# Side-chain choices in a minibinder for a Bacteroidota antirepressor protein

The starting design is a 66-residue minibinder of three helices, modelled against an antirepressor protein ant N-terminal domain-containing protein from Bacteroidota.

Target sequence: MKNSSFNAKEIAKVNNVAIMASNDPRQLVPIKPICDALGIDAKAQRNRIDRDEILNSTGVIMTSVAADGKEREMYCIPLRYVFGWLFSIDTNRVDEEARPSVIKYKMQCYDVLYDHFSSYASFVNQKQKRQAEDWARIQILKKEFHEAKNKLAKATKQMNMTVDYSFEQWKANGKQLILDFDD

Starting design: SLVMELAVLVVELDITYHERKVDPKNKKKYSRRIKELERQGMEILEKMSVEQLIEFLPFVIKFVSQ

The two are predicted to dock like this:
Amino acid sequence: MKNSSFNAKEIAKVNNVAIMASNDPRQLVPIKPICDALGIDAKAQRNRIDRDEILNSTGVIMTSVAADGKEREMYCIPLRYVFGWLFSIDTNRVDEEARPSVIKYKMQCYDVLYDHFSSYASFVNQKQKRQAEDWARIQILKKEFHEAKNKLAKATKQMNMTVDYSFEQWKANGKQLILDFDD
Amino acid sequence: SLVMELAVLVVELDITYHERKVDPKNKKKYSRRIKELERQGMEILEKMSVEQLIEFLPFVIKFVSQ
């Protein structure tokens, strides 16, 4: 696929930068927003990806339409390979200036991991509970909609039978308007 | 969980990059460990669902940006 229109959704927001992924199964992610969030040069990173032993064939150029109506090319990689790229980034972390012992640095890193996953687990549990509630409400509403649709169809059929009822039929039925609505 | 296993590997990768930078006498040892950690991370990534990958992405970006 030479140049496809980028139909995408926001999958994350980091440092006020929206991270997008294509809606197709490849989940193509433009690297520039991530580079902006990290404060690194996107062109340099594209070059790194293109020469990486594992990643060198994963890049895909996608086209999107910018706010000014112009088409913009975006270098993308599949979501799964974003992590391989991010793992390879050996940036000088801001905290390296303190140069703590390796043991102290390791302990600080595990504290960050623990705090994140403890909070993240709580978030996931709350989100999953709400998703289940939303899904259940949708099923109820679907049922109510279906019932209303059937009632409308039945009423429409009954009206059509009344409209089609003739003077001759009326006379033949003893001058009574006799219609069988429930069949 | 796969998400936790991968998060531990990300932390170990970052630590090993740091060790290599501050202890260049053992650069070959650290580089070998980095390669192995990257290999293990890719194996875990191949098993993860798209939903798990999306859940994990903000953590990795923030962690790398520190």
């Amino acid at each position: 696929m030479k140049n496809s229109s980028f139909n995408a959704k926001e999958i994350a927001k980091v440092n006020n930068v929206a991270i997008m992924a294509s809606n197709d199964p490849r989940q193509l992610v433009p690297i520039k927003p991530i580079c902006d969030a990290l404060g690194i040069d996107a062109k340099a990173q594209r070059n790194r990806i293109d020469r990486d032993e594992i990643l060198n064939s994963t890049g895909v150029i996608m086209t999107s339409v910018a706010a000014d109506g112009k088409e913009r090319e975006m270098y993308c990689i599949p979501l799964r390979y974003v992590f391989g790229w991010l793992f390879s980034i050996d940036t000088n972390r801001v905290d390296e200036e303190a140069r703590p012992s390796v043991i102290k640095y390791k302990m600080q890193c595990y504290d960050v991991l623990y705090d994140h996953f403890s909070s993240y687990a709580s978030f996931v549990n709350q989100k999953q509970k709400r998703q289940a509630e939303d899904w259940a409400r949708i099923q109820i509403l679907k049922k109510e909609f279906h019932e209303a649709k059937n009632k409308l169809a039945k009423a429409t059929k009954q009206m059509n039978m009344t409209v089609d009822y003739s003077f001759e039929q009326w006379k033949a039925n003893g001058k009574q308007l006799i219609l069988d609505f429930d069949d | 969980s796969l998400v936790m296993e991968l998060a531990v590997l990300v932390v170990e990768l970052d630590i090993t990059y740091h060790e290599r930078k501050v202890d260049p006498k053992n650069k070959k040892k650290y580089s070998r460990r980095i390669k192995e950690l990257e290999r293990q991370g890719m194996e875990i990534l191949e098993k993860m669902s798209v939903e798990q990958l999306i859940e994990f992405l903000p953590f990795v970006i923030k962690f790398v940006s520190q």

Binder helix 1 runs along the target helix bearing Tyr105, Cys109 and Phe117, and also touches target Phe87. Helix 2 meets target Arg80, Phe83 and Phe87. Helix 3 lies across target Phe83 and reaches the strand residues Ile11 and Val14.

All structures and effects here are computational, so each label comes from a prediction and not from an assay. Each step is compared with the baseline, the best design up to that point.

## Step 1: p.Leu6Lys

The mutation p.Leu6Lys is predicted to be deleterious. Leu6, in binder helix 1, rests against target Phe87, while the lysine variant cannot be placed reliably. A charged side chain is probably a poor substitute for leucine beside this aromatic ring.

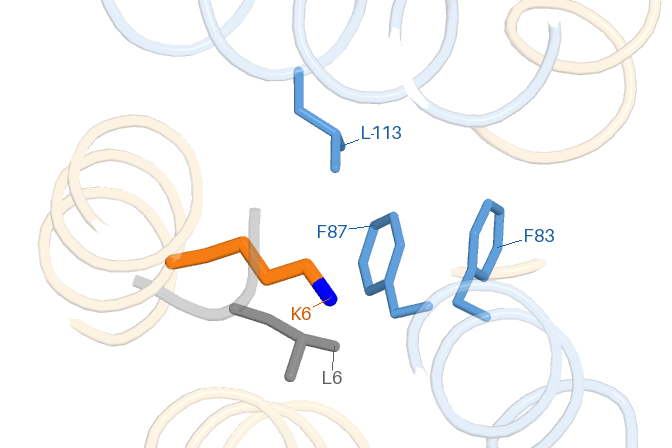
Binder p.Leu6Lys near target Phe83, Phe87 and Leu113, with the old side chain gray, the new one orange and target residues blue. Here and below, any dashes link polar atoms that lie close in one sampled model; only those that persist from model to model count as bonds in the text.

## Step 2: p.Tyr17Phe

Removing a hydroxyl with p.Tyr17Phe is predicted to be neutral, so the baseline stays. In binder helix 1, tyrosine lies against target Asp90, whereas phenylalanine only grazes target Phe87. The hydroxyl seems to contribute little in this background.

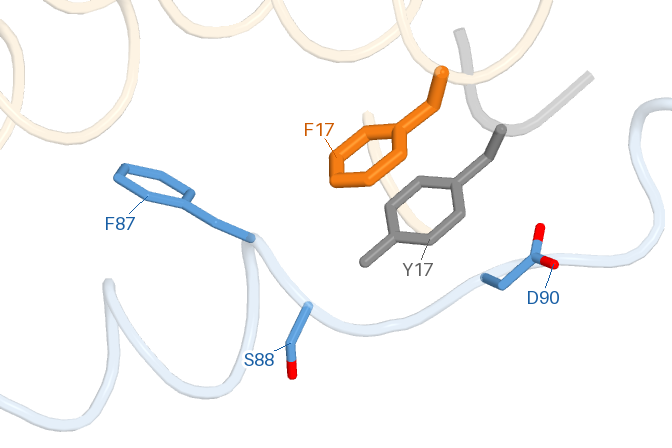
Binder p.Tyr17Phe with target Phe87, Ser88 and Asp90.

## Step 3: p.Gln66Met

At the binder's C-terminus, p.Gln66Met is also predicted to be neutral and is not kept. Glutamine brushes target Arg93, Val94 and Val112, while the less polar methionine settles against target Cys109 and Val112. Binder Val60 gains target Phe87, but binder Lys62 loses target Val14. New packing need not bring a net benefit.

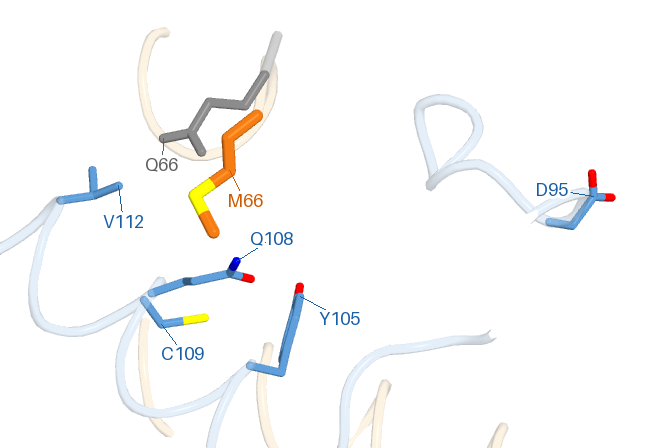
Binder p.Gln66Met with target Tyr105, Cys109 and Val112.

## Step 4: p.Leu53Val

The prediction for p.Leu53Val is deleterious. Leu53, in binder helix 3, nestles against target Leu79, Arg80 and Phe83. The variant has no dependable placement, perhaps because valine is too short to reach across this patch.

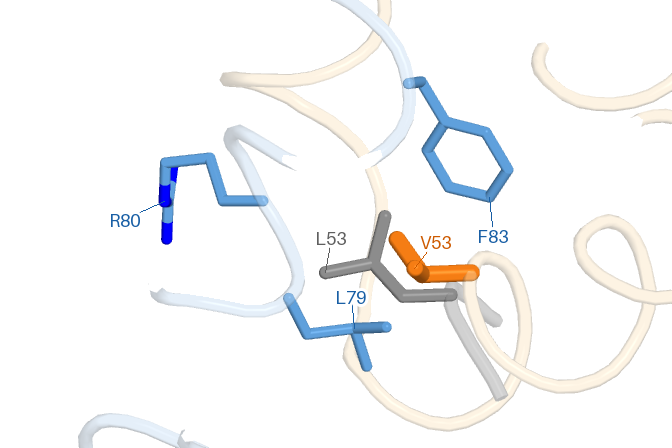
Binder p.Leu53Val beside target Leu79, Arg80 and Phe83.

## Step 5: p.Val11Trp

Enlarging a side chain in binder helix 1 with p.Val11Trp is predicted to be deleterious. Valine fits against target Cys109, Tyr110 and Leu113. With tryptophan the binder's position becomes uncertain, plausibly because the indole ring is too bulky to lie between the helices.

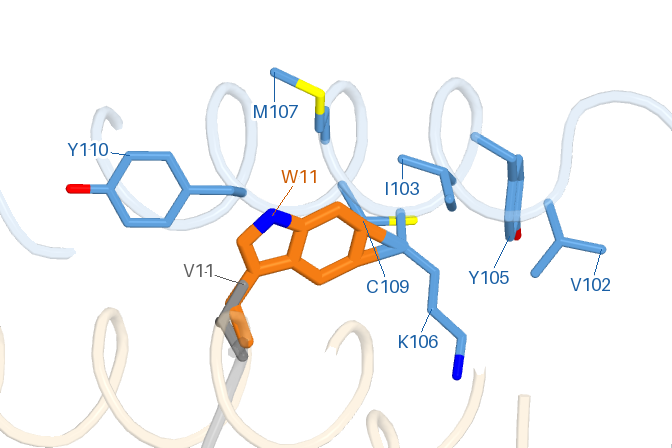
Binder p.Val11Trp near target Lys106, Cys109 and Tyr110.

## Step 6: p.Leu45Lys

In binder helix 2, p.Leu45Lys is predicted to be deleterious. Leucine touches target Phe83 and Phe87 and makes a backbone hydrogen bond to target Arg80. No convincing complex emerges with lysine, whose charge would likely be costly to bury among these rings.

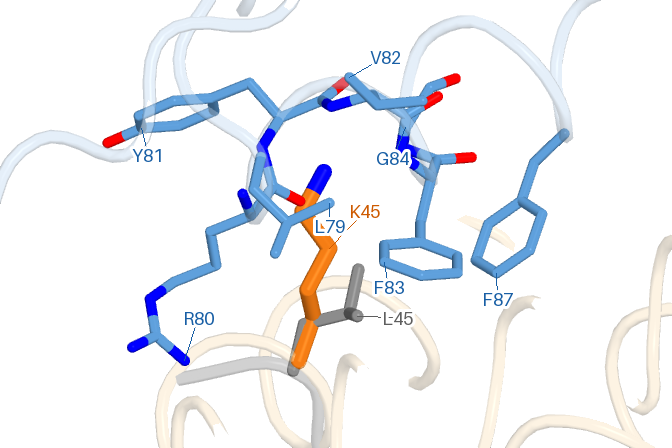
Binder p.Leu45Lys, overlaid on the earlier design's pose, with target Arg80, Phe83 and Phe87.

## Step 7: p.Leu57Asp

A deleterious effect is predicted for p.Leu57Asp. Leu57, in binder helix 3, bridges target Ile11 and Phe83, and the variant's contacts cannot be read with confidence. Aspartate is short, charged and a weak helix former, any of which could matter at this nonpolar site.

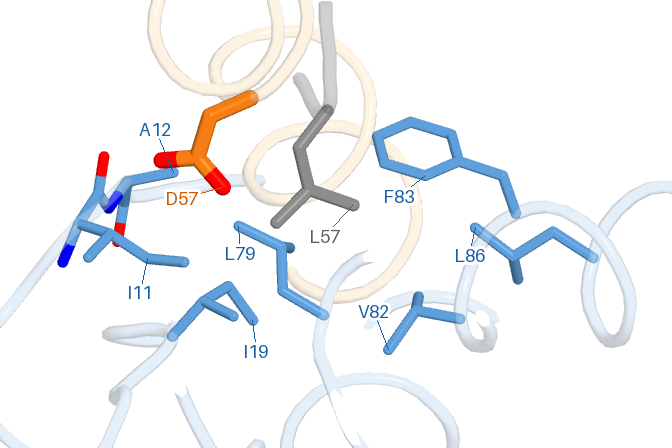
Binder p.Leu57Asp, overlaid on the earlier design's pose, with target Ile11, Val82 and Phe83.

## Step 8: p.Asp14Met

The mutation p.Asp14Met is predicted to be neutral and is not carried forward. Asp14, in binder helix 1, hydrogen-bonds to target Tyr105, which methionine merely skims. Binder His18 gains target Pro100 and binder Val60 gains target Phe87. Either the hydrogen bond is worth little or the added packing offsets its loss.

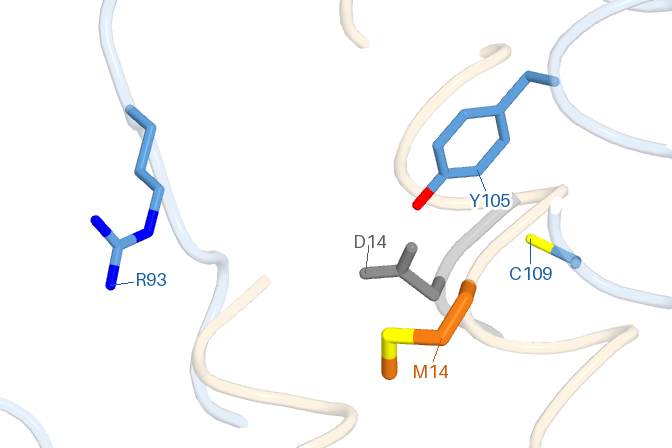
Binder p.Asp14Met with target Arg93, Tyr105 and Cys109.

## Step 9: p.Leu6Arg and p.Asp14Glu

Together, p.Leu6Arg and p.Asp14Glu are predicted to be deleterious. The original residues contact target Phe87 and Tyr105, respectively, and the double variant lacks a reliable arrangement. Step 1 makes the charge at binder position 6 a suspect, but neither mutation is tested alone.

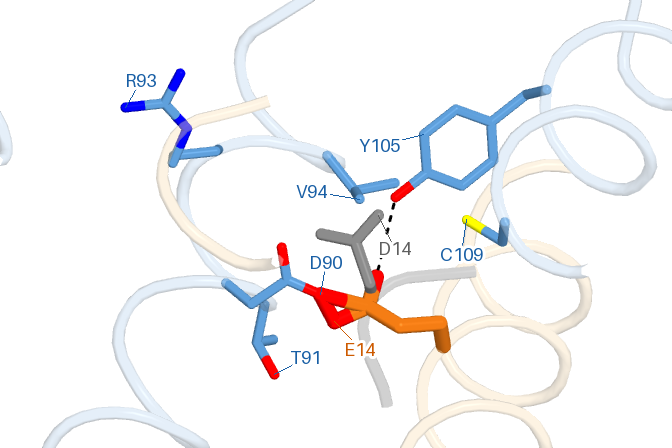
Binder p.Asp14Glu near target Arg93, Tyr105 and Cys109.

## Step 10: p.Leu53Glu

Introducing an acid with p.Leu53Glu is predicted to be deleterious, leaving the starting design as the baseline. Leucine's fit against target Leu79, Arg80 and Phe83 gives way to an uncertain placement, although glutamate could in principle pair with the arginine. With step 4, this suggests that the site needs both reach and nonpolar character.

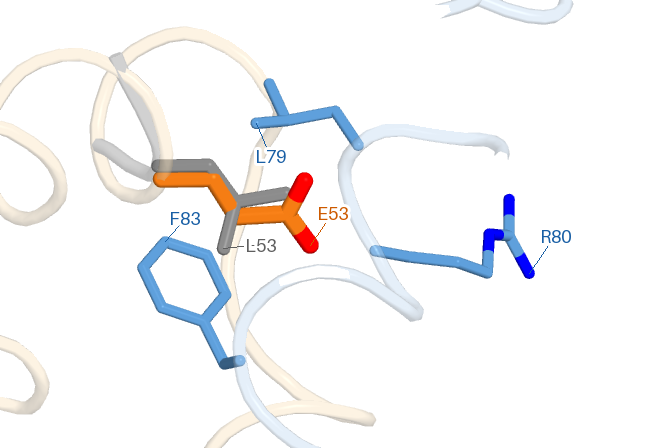
Binder p.Leu53Glu beside target Leu79, Arg80 and Phe83.

## Step 11: p.Leu45Val

The mutation p.Leu45Val is predicted to be strongly beneficial and enters the baseline. Valine preserves the backbone hydrogen bond to target Arg80 and the contacts with target Phe83 and Phe87, and now packs against Arg80 too.

Elsewhere, binder Tyr17 gains a hydrogen bond to the backbone of target Ser88 and a contact with target Ile89. Binder Glu38 meets target Phe87, while binder Leu57 loses target Ile11. A smaller side chain that, unlike lysine, remains nonpolar may let the binder seat better.

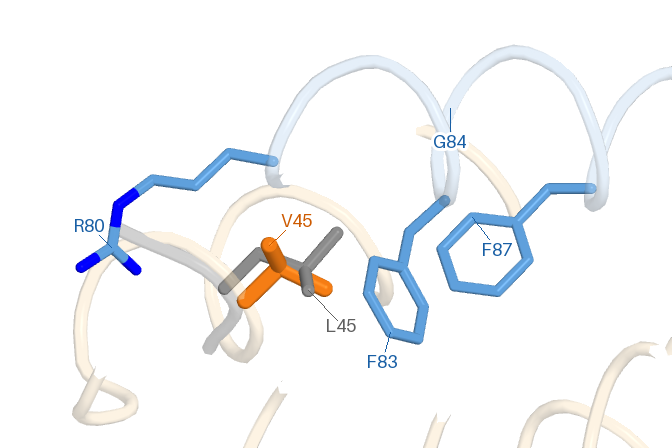
Binder p.Leu45Val with target Arg80, Phe83, Gly84 and Phe87.

## Step 12: p.His18Glu and p.Val60Ser

Against the new baseline, p.His18Glu with p.Val60Ser is predicted to be strongly deleterious. His18, in binder helix 1, lies against target Arg99 and Val102, and Val60, in binder helix 3, against target Phe83 and Leu86. The variant cannot be positioned with confidence. Both mutations put more polar groups at packing sites, so either or both could be responsible.

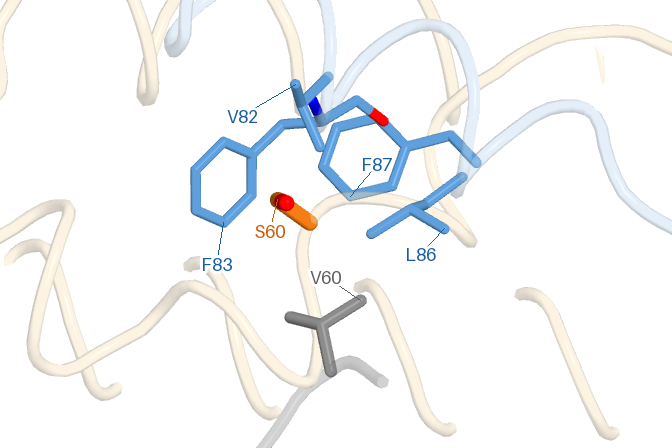
Binder p.Val60Ser, overlaid on the earlier design's pose, with target Phe83, Leu86 and Phe87.

## Step 13: p.Ile15Thr

The predicted effect of p.Ile15Thr is neutral, and isoleucine stays. From binder helix 1, either side chain touches target Lys106, although in the variant binder Val10 loses target Phe87. Threonine shares isoleucine's branching near the backbone, which may be sufficient beside a flexible lysine.

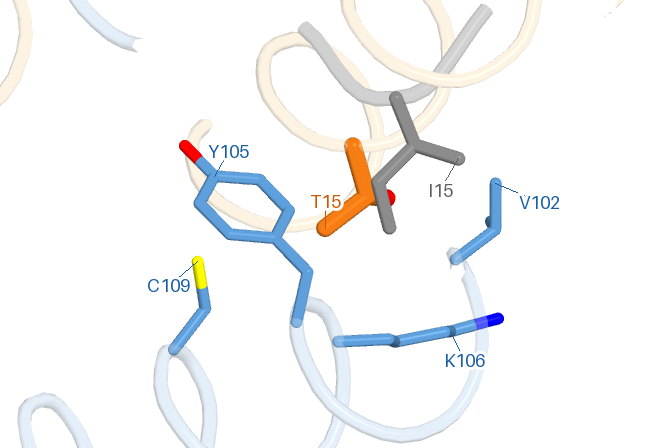
Binder p.Ile15Thr near target Tyr105, Lys106 and Cys109.

## Step 14: p.His18Glu and p.Val45Leu

Combining p.His18Glu with p.Val45Leu is predicted to be strongly deleterious. The pair removes the histidine beside target Arg99 and Val102 and restores leucine at the site facing target Phe83 and Phe87, leaving no trustworthy complex. Undoing step 11 could explain a large loss by itself, so the glutamate's own effect remains unknown.

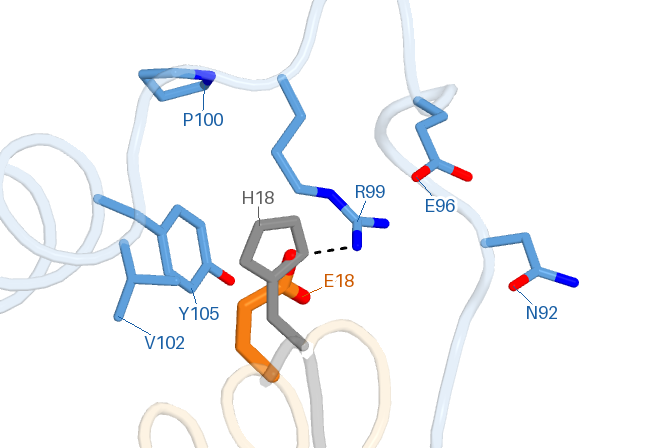
Binder p.His18Glu with target Arg99, Pro100, Val102 and Tyr105.

## Step 15: p.Phe56Val

In binder helix 3, p.Phe56Val is predicted to be beneficial and joins Val45 in the baseline. Phenylalanine makes only glancing contact with target Phe83, whereas valine packs against it. Binder Leu6, Glu19 and Leu57 pick up target Phe83, Val102 and Ile11, respectively, while binder His18 loses target Arg99 and binder Glu38 loses target Ser88. Less bulk may allow a closer fit around the target's ring.

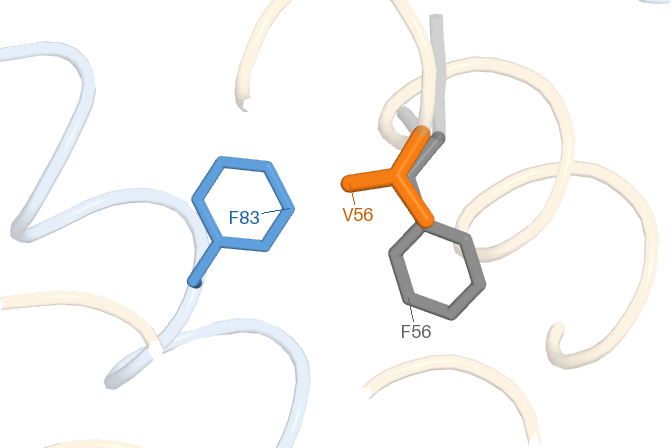
Binder p.Phe56Val beside target Phe83.

## Step 16: p.Met42Phe

A strongly deleterious effect is predicted for p.Met42Phe, so methionine stays. Met42, in binder helix 2, lies over target Gly84 and Phe87, while the variant finds no reliable seat. Glycine permits a close approach, which a flexible chain probably manages better than a rigid ring.

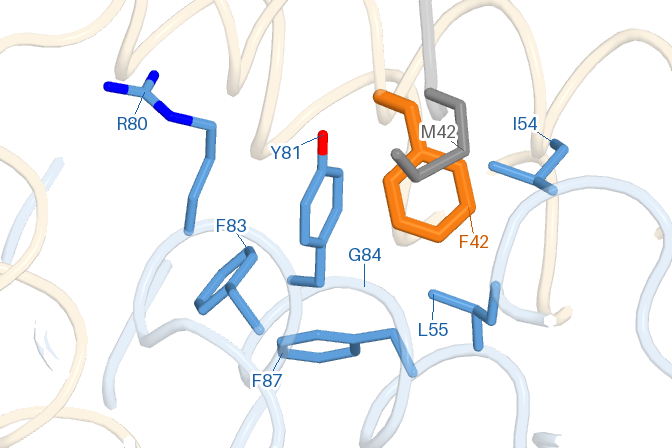
Binder p.Met42Phe near target Phe83, Gly84 and Phe87.

## Step 17: p.Phe63Met and p.Ser65Ala

The pair p.Phe63Met and p.Ser65Ala, in binder helix 3, is predicted to be beneficial, and both are kept. Methionine retains phenylalanine's contacts with target Cys109 and Val112. Serine touches target Leu38, whereas alanine makes a backbone hydrogen bond to target Arg93.

Binder His18, Val22 and Met42 gain target Arg99, Val102 and Phe83, respectively, and binder Tyr17 loses target Ile89. Methionine's flexibility and alanine's preference for helices may both help, but their contributions cannot be separated.

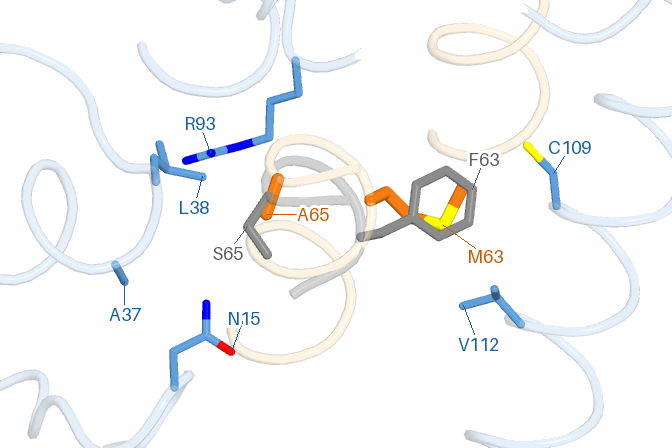
Binder p.Phe63Met and p.Ser65Ala with target Leu38, Arg93, Cys109 and Val112.

## The resulting design

The best design of the series carries p.Leu45Val, p.Phe56Val, p.Phe63Met and p.Ser65Ala. Its interface is predicted with confidence, and it ranks far above the start.

Final design: SLVMELAVLVVELDITYHERKVDPKNKKKYSRRIKELERQGMEIVEKMSVEQLIEVLPFVIKMVAQ

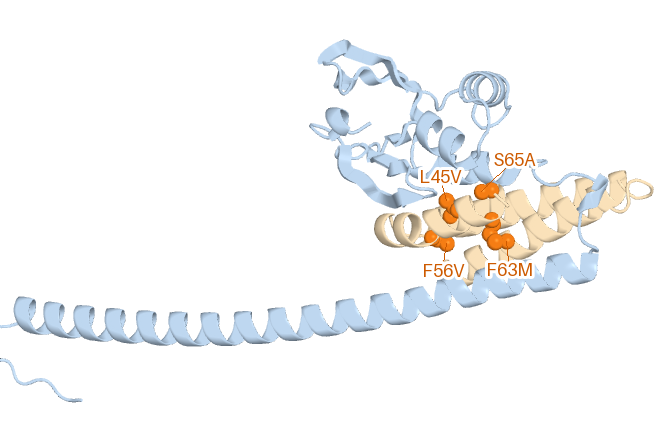
The whole final complex, with the target pale blue, the binder pale orange and side chains that differ from the start as orange spheres.

## What this target wants from a binder

The predictions favor closely fitted nonpolar side chains around target Phe83 and Phe87. On the binder, that means leucine at 6, 53 and 57, flexible methionine at 42, and compact valine at 45 and 56. Binder Val60 shares this surface, although it is never varied alone.

Along the target helix bearing Cys109, binder position 11 favors valine over tryptophan, and binder Met63 is favored together with Ala65. Polar contacts border the modelled core: binder His18 hydrogen-bonds to the backbone of target Pro100, and binder Arg20 and Lys21 form salt bridges with target Asp90. Their individual value is untested, while binder positions 14, 15, 17 and 66 tolerate the single mutations tried.

The predictions argue against lysine at binder positions 6 and 45, acids at 53 and 57, and large rings at 11, 42 and 56. Size has to be judged site by site, since replacing leucine with valine is strongly favored at binder position 45 and disfavored at 53.